Interviewer: How does a small helical protein grip a surface where greasy side chains lie among charges of both signs? That is the problem posed by our target, a nucleotidyl transferase of the AbiEii/AbiGii toxin family from Actinomycetes.

The target sequence is: MWPAPAEAVLPLLLGGTLRLLGYPDHMVLAEKIVTALERGEQNTRWRDFTDIAAIARSRVVSGADLQEAIGVVARYRQVELEPLGQLLSQMPAFAQRKWEVWRKKQRLEQSTPERFSDLLATCLDFVEPVLAGNADRLHWNFSSQAWEEPTSASAEGALNSSSSLIAGEKTSD

The starting minibinder, 71 residues long, is: SSPFEKALMLYYAHKSLLDAREENGNPGPGQVDPEAVLKHFLPYIKKLPPEERERAIREFRETLREVLRAQ

Here is the predicted structure of the unmutated complex.
């Protein structure tokens, strides 16, 4: 029962996923990360990568919580954990054209990079330390774009803010 | 199962329901066939051994019933 979801603020990544508001960021991330590991280089779920990057741009994330969540999802789905960057090393080379088409179709030119390699690099900077077990004592600081040691205020803030933010879900789904 | 695993099952139930509604032209809440919703869940458990897969399906059906009742 670690903190209730901190997603009452409806960021851009939730436009297509508003119906899933109320779940913890680390659960949503874990499912998308495990899906990326499962699908490998042939993955066409571009939105999963844009959602991961959007969370990294705007949210504080506990490394311990995300690592635990990835483990639970991976065990549940029977997906092997491995370094994602190595697994997807050739994806930018052959995914670029399809990424461009999807990006324009979704009207995401103002909020996503032209090159898939840049999107993937943003995702990997965020995800790889957790997959490597190097972030279990850290929190992601979206302002600095880095995994950092938490402060007492930061830990209290994450605990206090999560219960009040669930109320942001709309009934328009 | 742990609180997190229960939350994950609930997440999959909501996601599968929304996917099924989209596939069927977004009918009203009480008009979606639960078996059509299950179809969207099965890929998540495709790697499970048969006995575990059957258990996951039972849990999914129970969870989906709760989701539909709350609609």

Designer: It has to cover the greasy parts without burying a charge that lacks a partner. Every structure and every effect on binding here comes from computation, with nothing measured. Each step makes substitutions in the template, the best design so far, and is compared with it.

Interviewer: What happens with Pro3Gly and Leu48Tyr?

Designer: The variant ranks far lower, and no reliable complex emerges. Binder Pro3, in the first helix, has no lasting contact, while loop residue Leu48 rests against target Gln78. Glycine may loosen the helix, or tyrosine may crowd the loop.

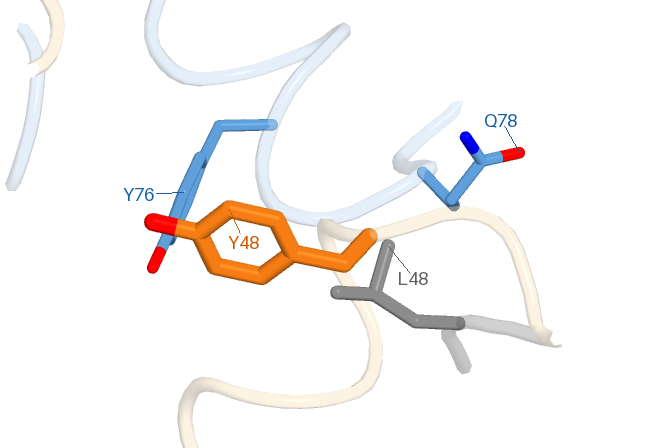
Leu48Tyr is overlaid on the template's pose near target Tyr76 and Gln78, with the old side chain gray, the new one orange and target residues blue. In every panel, a dashed line is a polar contact in that particular model; the description keeps to bonds found in a majority of the models.

Interviewer: And Tyr11Leu, Tyr44Asn and Lys47Gln?

Designer: They are predicted to impair binding severely, leaving the placement uncertain. Binder Tyr11 lies against target Leu20, Tyr23 and Glu31, binder Tyr44 against target Arg77, and binder Lys47 against target Gln78. Removing both rings plausibly costs much contact surface.

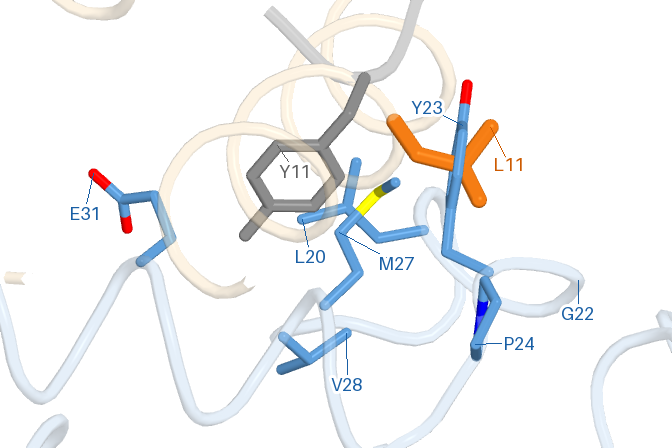
Tyr11Leu is overlaid on the template's pose among target Leu20, Tyr23, Met27 and Glu31.

Interviewer: What about Met9Glu with Phe41Trp?

Designer: That pair is computed to be strongly unfavorable, with no dependable pose. Both original residues, on the binder's first and second helices, only graze target Tyr76. Added charge or bulk might disturb the binder's own packing, but the contacts don't settle it.

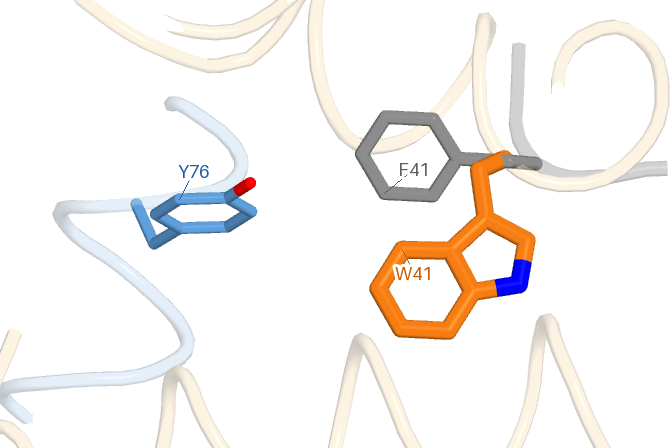
Phe41Trp is overlaid on the template's pose beside target Tyr76.

Interviewer: How do Ala7Leu and Leu10Ile fare?

Designer: They rank lower. Binder Ala7 touches target Met27, and leucine reaches target Trp2, Tyr23 and Pro24 as well. Binder Ile10 keeps the backbone hydrogen bond to target Tyr23 and adds packing there. The extra contact doesn't explain the decline, though isoleucine generally suits a helix less well than leucine.

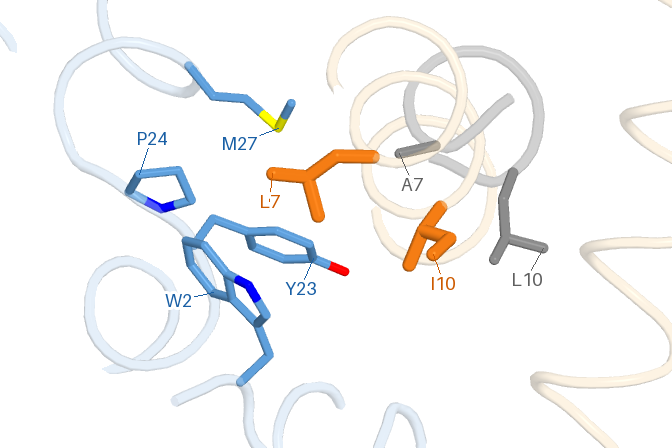
Ala7Leu and Leu10Ile are shown with target Trp2, Tyr23, Pro24 and Met27.

Interviewer: Suppose we take Phe4Leu and Asp19Gly.

Designer: Predicted binding is greatly impaired, and the binder finds no clear seat. Its Phe4 covers a greasy patch of target Met27, Ala69 and Val72, which leucine might fill less fully. Binder Asp19 has no stable partner, but glycine could weaken the first helix.

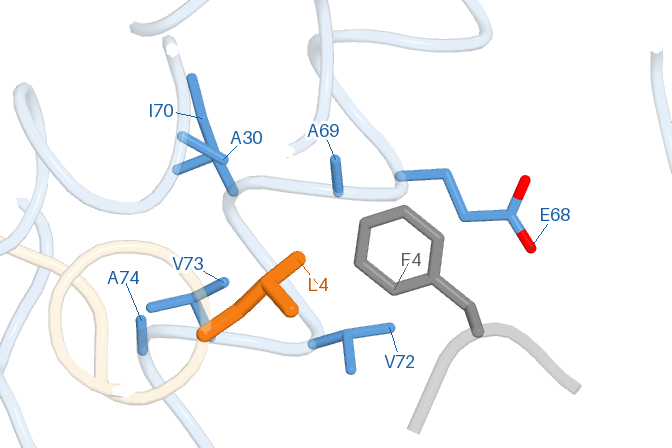
Phe4Leu is overlaid on the template's pose near target Ala69, Val72 and Val73.

Interviewer: What of Tyr12Phe and Lys47Arg?

Designer: The design ranks far lower, conservative as they look, and its pose is unresolved. Binder Tyr12 sits against target Glu31 and Tyr76, where its hydroxyl may suit the acid. Arginine also enlarges the loop residue beside target Gln78, so either could be responsible.

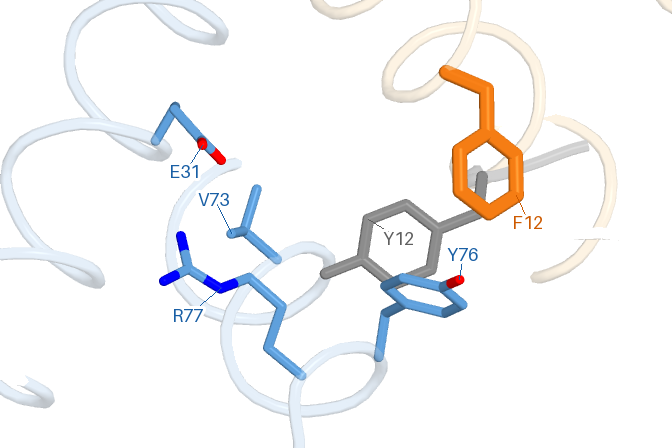
Tyr12Phe is shown with target Glu31, Val73, Tyr76 and Arg77.

Interviewer: And Met9Glu alongside Asp19Asn?

Designer: This is computed to be highly unfavorable, without a trustworthy complex. Binder Met9 just brushes target Tyr76 and binder Asp19 holds nothing steadily, so lost contacts explain little. Met9Glu recurs from step three, making it a suspect, though it never appears alone.

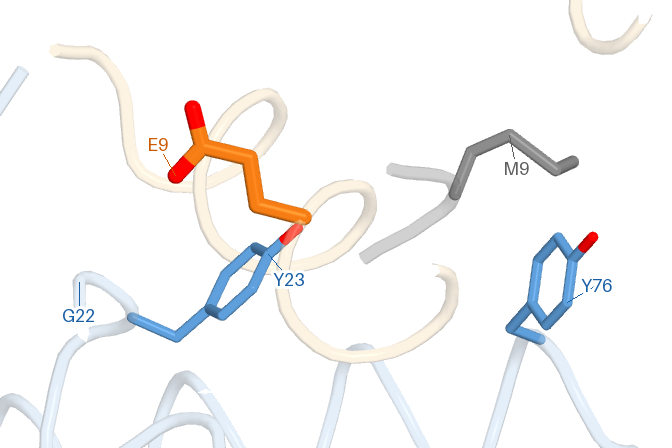
Met9Glu is overlaid on the template's pose near target Gly22, Tyr23 and Tyr76.

Interviewer: Where do Tyr12Leu and Lys47Tyr land?

Designer: They rank much lower, with no settled placement. The binder gives up its ring beside target Glu31 and Tyr76, and its flexible positive side chain beside target Gln78. These are the positions changed in step six, so their effects remain entangled.

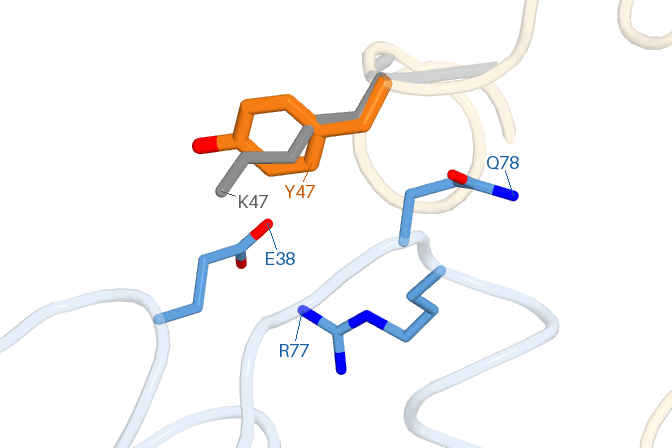
Lys47Tyr is overlaid on the template's pose near target Glu38, Arg77 and Gln78.

Interviewer: What do His14Met and Lys15Leu do?

Designer: They are predicted to impair binding badly, and the pose becomes doubtful. Binder His14 hydrogen-bonds to target Tyr23, which methionine is poorly equipped to do. Binder Lys15 sits near the like charge of target Arg45. Leucine removes that repulsion but offers arginine no polar partner.

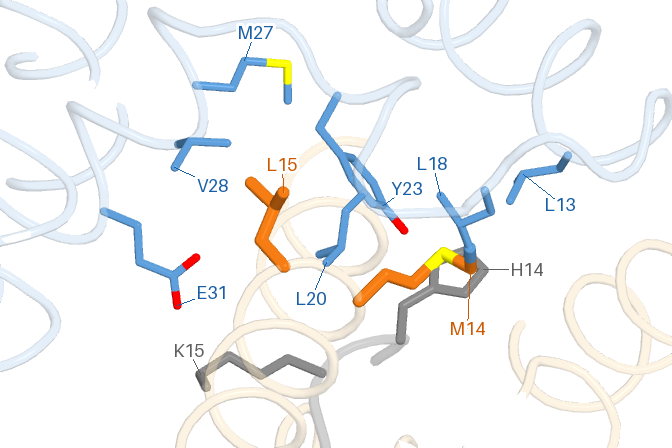
His14Met and Lys15Leu are shown with target Leu18, Leu20, Tyr23 and Glu31.

Interviewer: How about Leu8Arg, Lys47Tyr and Arg55Ile?

Designer: The trio ranks far lower and yields no convincing complex. Binder Leu8 nestles against target Val73 and Tyr76, probably an awkward place for a charge. The binder's contact with target Gln78 is altered too, while its Arg55, in the third helix, has no regular target partner.

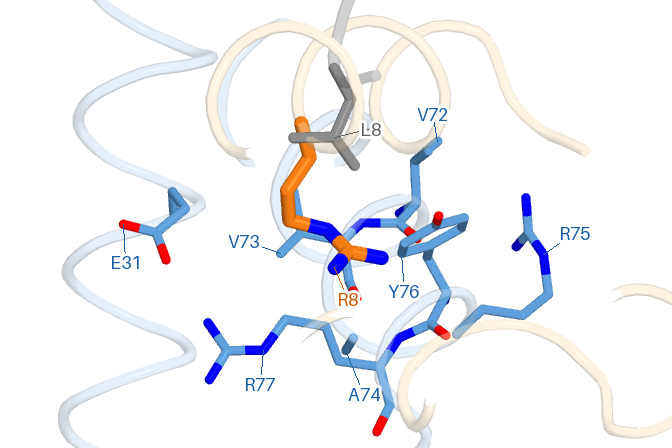
Leu8Arg is overlaid on the template's pose near target Glu31, Val73 and Tyr76.

Interviewer: And Ala7Gly, Leu10Arg and Tyr12Lys?

Designer: Together they are computed to be very unfavorable, with no reliable docking. The original binder residues meet target Met27, Tyr23, and Glu31 with Tyr76, respectively. Lysine might pair with that glutamate, but glycine and added charges probably cost the first helix both stability and packing.

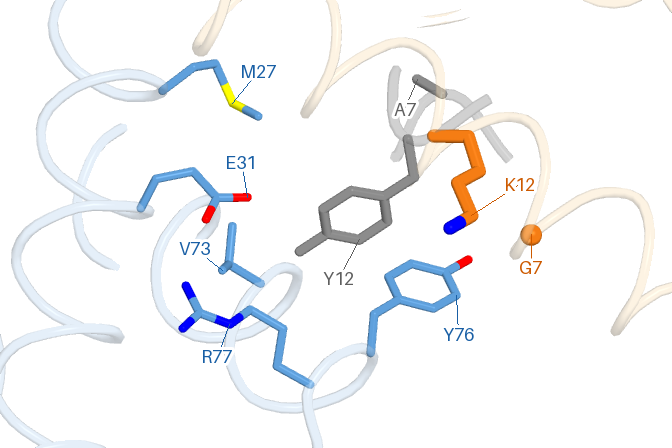
Tyr12Lys and Ala7Gly are shown with target Met27, Glu31, Val73 and Tyr76.

Interviewer: What comes of Pro3Phe, Lys47Trp and Leu48Val?

Designer: A large predicted impairment of binding follows, and the arrangement is uncertain. Binder Lys47 and Leu48 both lean on target Gln78, and a bulky ring next to a shorter, branched side chain may spoil that fit. Binder Pro3 has no steady contact to lose.

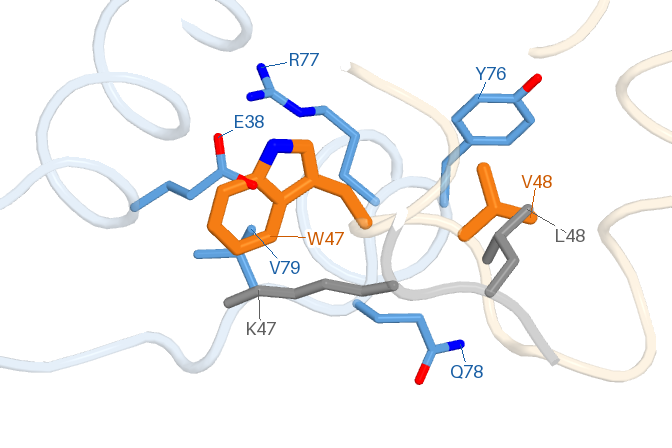
Lys47Trp and Leu48Val are overlaid on the template's pose near target Tyr76, Arg77 and Gln78.

Interviewer: Then His14Tyr, Ala36Glu and Lys47Tyr?

Designer: This variant ranks far lower, lacking a credible pose. It replaces the histidine bonded to target Tyr23 and adds charge at a second-helix position without lasting target contact. Lys47Tyr, beside target Gln78, is shared with other poor variants, but that doesn't prove it the cause.

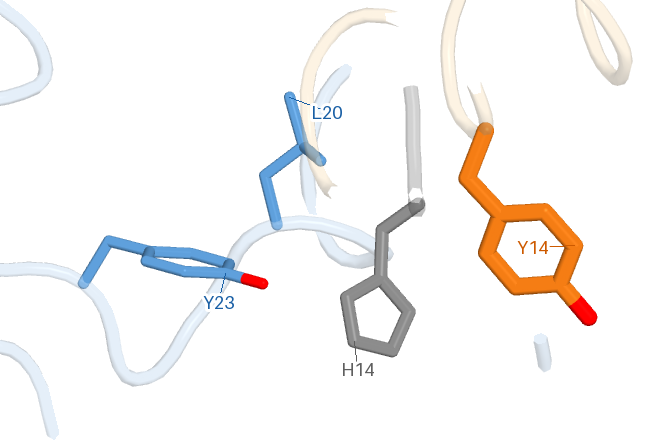
His14Tyr is overlaid on the template's pose beside target Leu20 and Tyr23.

Interviewer: What about Phe4Ser with His14Met?

Designer: They are computed to be unfavorable, and the binder shifts. Its Ser4 hydrogen-bonds to target Glu68 in place of phenylalanine's greasy contacts. Its Met14 trades the bond to target Tyr23 for packing against target Leu18 and Leu21. Binder Lys15 leaves target Arg45, but that relief apparently cannot offset the losses.

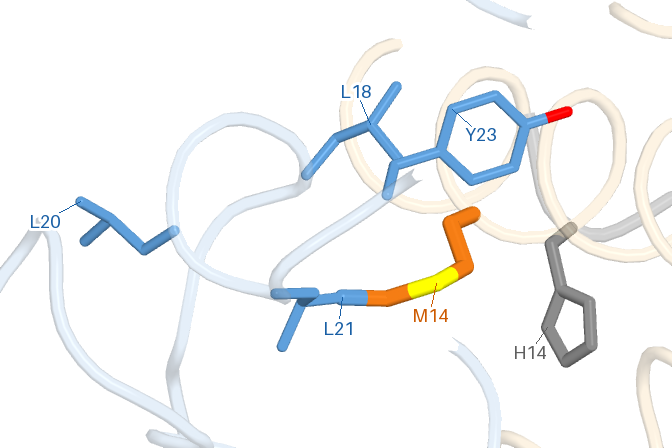
His14Met is shown with target Leu18, Leu20, Leu21 and Tyr23.

Interviewer: And His14Tyr, Lys15Glu and Thr63Ala?

Designer: The design ranks far higher and becomes the template, in a shifted pose. Where binder Lys15 faced a like charge, Glu15 forms salt bridges with target Lys32, Arg45 and Arg47, plus a backbone hydrogen bond to that last arginine, although target Asp48 and Asp51 are close. Binder Tyr14 gives up histidine's bond to target Tyr23, bonds to the backbone of target Gly15, and lies against target Thr17 and Leu18. Binder position 63, in the third helix, has no steady contact either way.

Charge reversal is the likeliest explanation, since neither leucine at 15 nor tyrosine at 14 brought a gain in earlier combinations, but it isn't isolated.

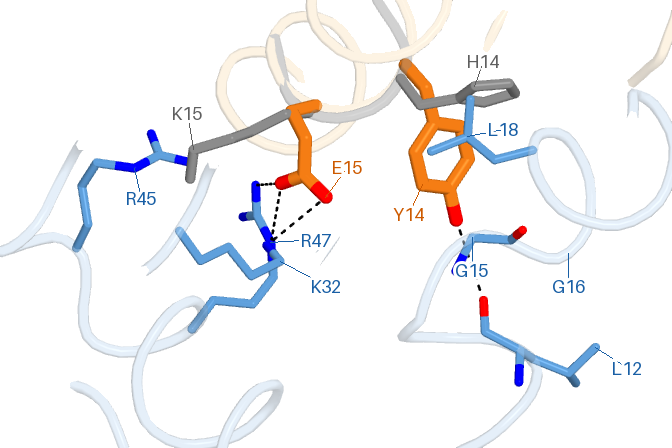
His14Tyr and Lys15Glu are shown with target Gly15, Leu18, Lys32, Arg45 and Arg47, the old binder overlaid on the new pose.

Interviewer: From there, what do Leu18Asn, Glu22Lys and Lys47Gln do?

Designer: They are predicted to impair binding sharply, leaving no dependable pose. In this template, binder Leu18 rests on target Arg47, and binder Glu22 forms a salt bridge with it and a hydrogen bond to target Trp102. Lysine at 22 would probably repel the arginine. Binder Lys47, now hydrogen-bonded to target Gln78, is replaced as well.

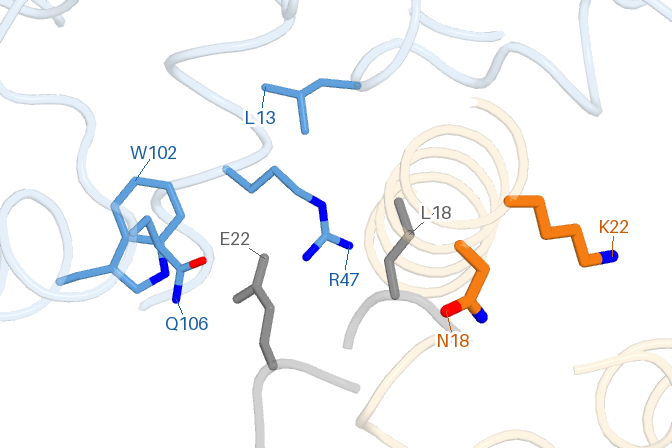
Glu22Lys and Leu18Asn are overlaid on the template's pose near target Arg47, Trp102 and Gln106.

Interviewer: How do Leu48Gln and Pro49Ser compare?

Designer: They rank higher, and both are carried forward. Binder position 48 only skims target Tyr76 before and after, and position 49 makes no lasting contact. The contacts don't account for the gain; perhaps polar, more flexible residues suit this loop.

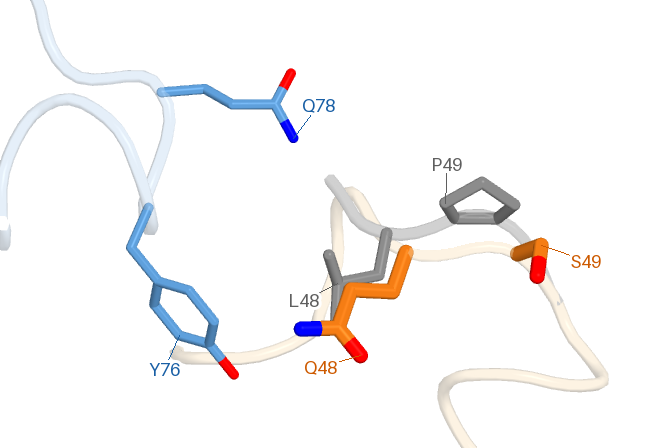
Leu48Gln and Pro49Ser are shown with target Tyr76 and Gln78.

Interviewer: And Leu8Met with Pro29Leu?

Designer: These are computed to be favorable and join the template. Binder Leu8 touches target Glu31 and Tyr76, whereas methionine lies against target Tyr23 and Tyr76. Its flexible, sulfur-bearing chain may suit those rings, though the credit could belong to binder position 29, in a loop without steady target contact. Binder Gln71 loses a hydrogen bond to target Thr17.

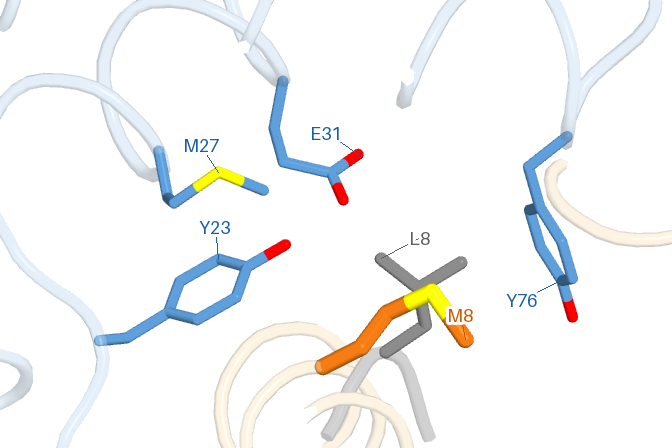
Leu8Met is shown with target Tyr23, Met27, Glu31 and Tyr76.

Interviewer: Which design is best overall?

Designer: The one just reached, which ranks far higher than the start and has a confidently predicted interface. It carries Leu8Met, His14Tyr, Lys15Glu, Pro29Leu, Leu48Gln, Pro49Ser and Thr63Ala.

Its sequence is: SSPFEKAMMLYYAYESLLDAREENGNPGLGQVDPEAVLKHFLPYIKKQSPEERERAIREFREALREVLRAQ

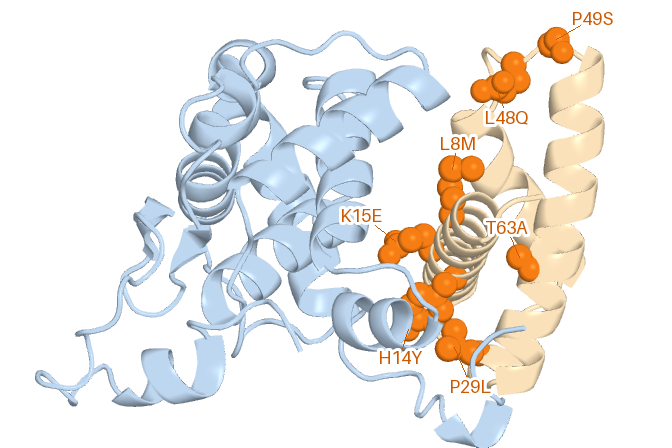
The final complex has the target pale blue, the binder pale orange and side chains that differ from the start as orange spheres.

Interviewer: So what does this target want from a binder?

Designer: The predictions favor a first helix that is greasy at one end and acidic at the other. Binder Phe4 covers target Met27 and Val72, small Ala7 meets target Tyr23, and Met8 touches target Tyr23 and Tyr76. Binder Leu10, Tyr11 and Tyr14 cover the patch around target Leu18 and Leu21, while Tyr12 hydrogen-bonds to target Glu31. Further along, binder Glu15, Asp19 and Glu22 all pair with target Arg47, with Glu15 and Asp19 also reaching target Arg45.

A second foothold uses binder Tyr44 against target Arg77, with the polar loop residues Lys47 and Gln48 hydrogen-bonding to target Gln78 and the backbone of target Tyr76.

Because substitutions always come in groups, the warnings are tentative. The predictions favor avoiding positive charge at binder positions 15 and 22, charge or glycine along the greasy stretch, loss of the rings at 4, 11 and 12, and replacement of Lys47.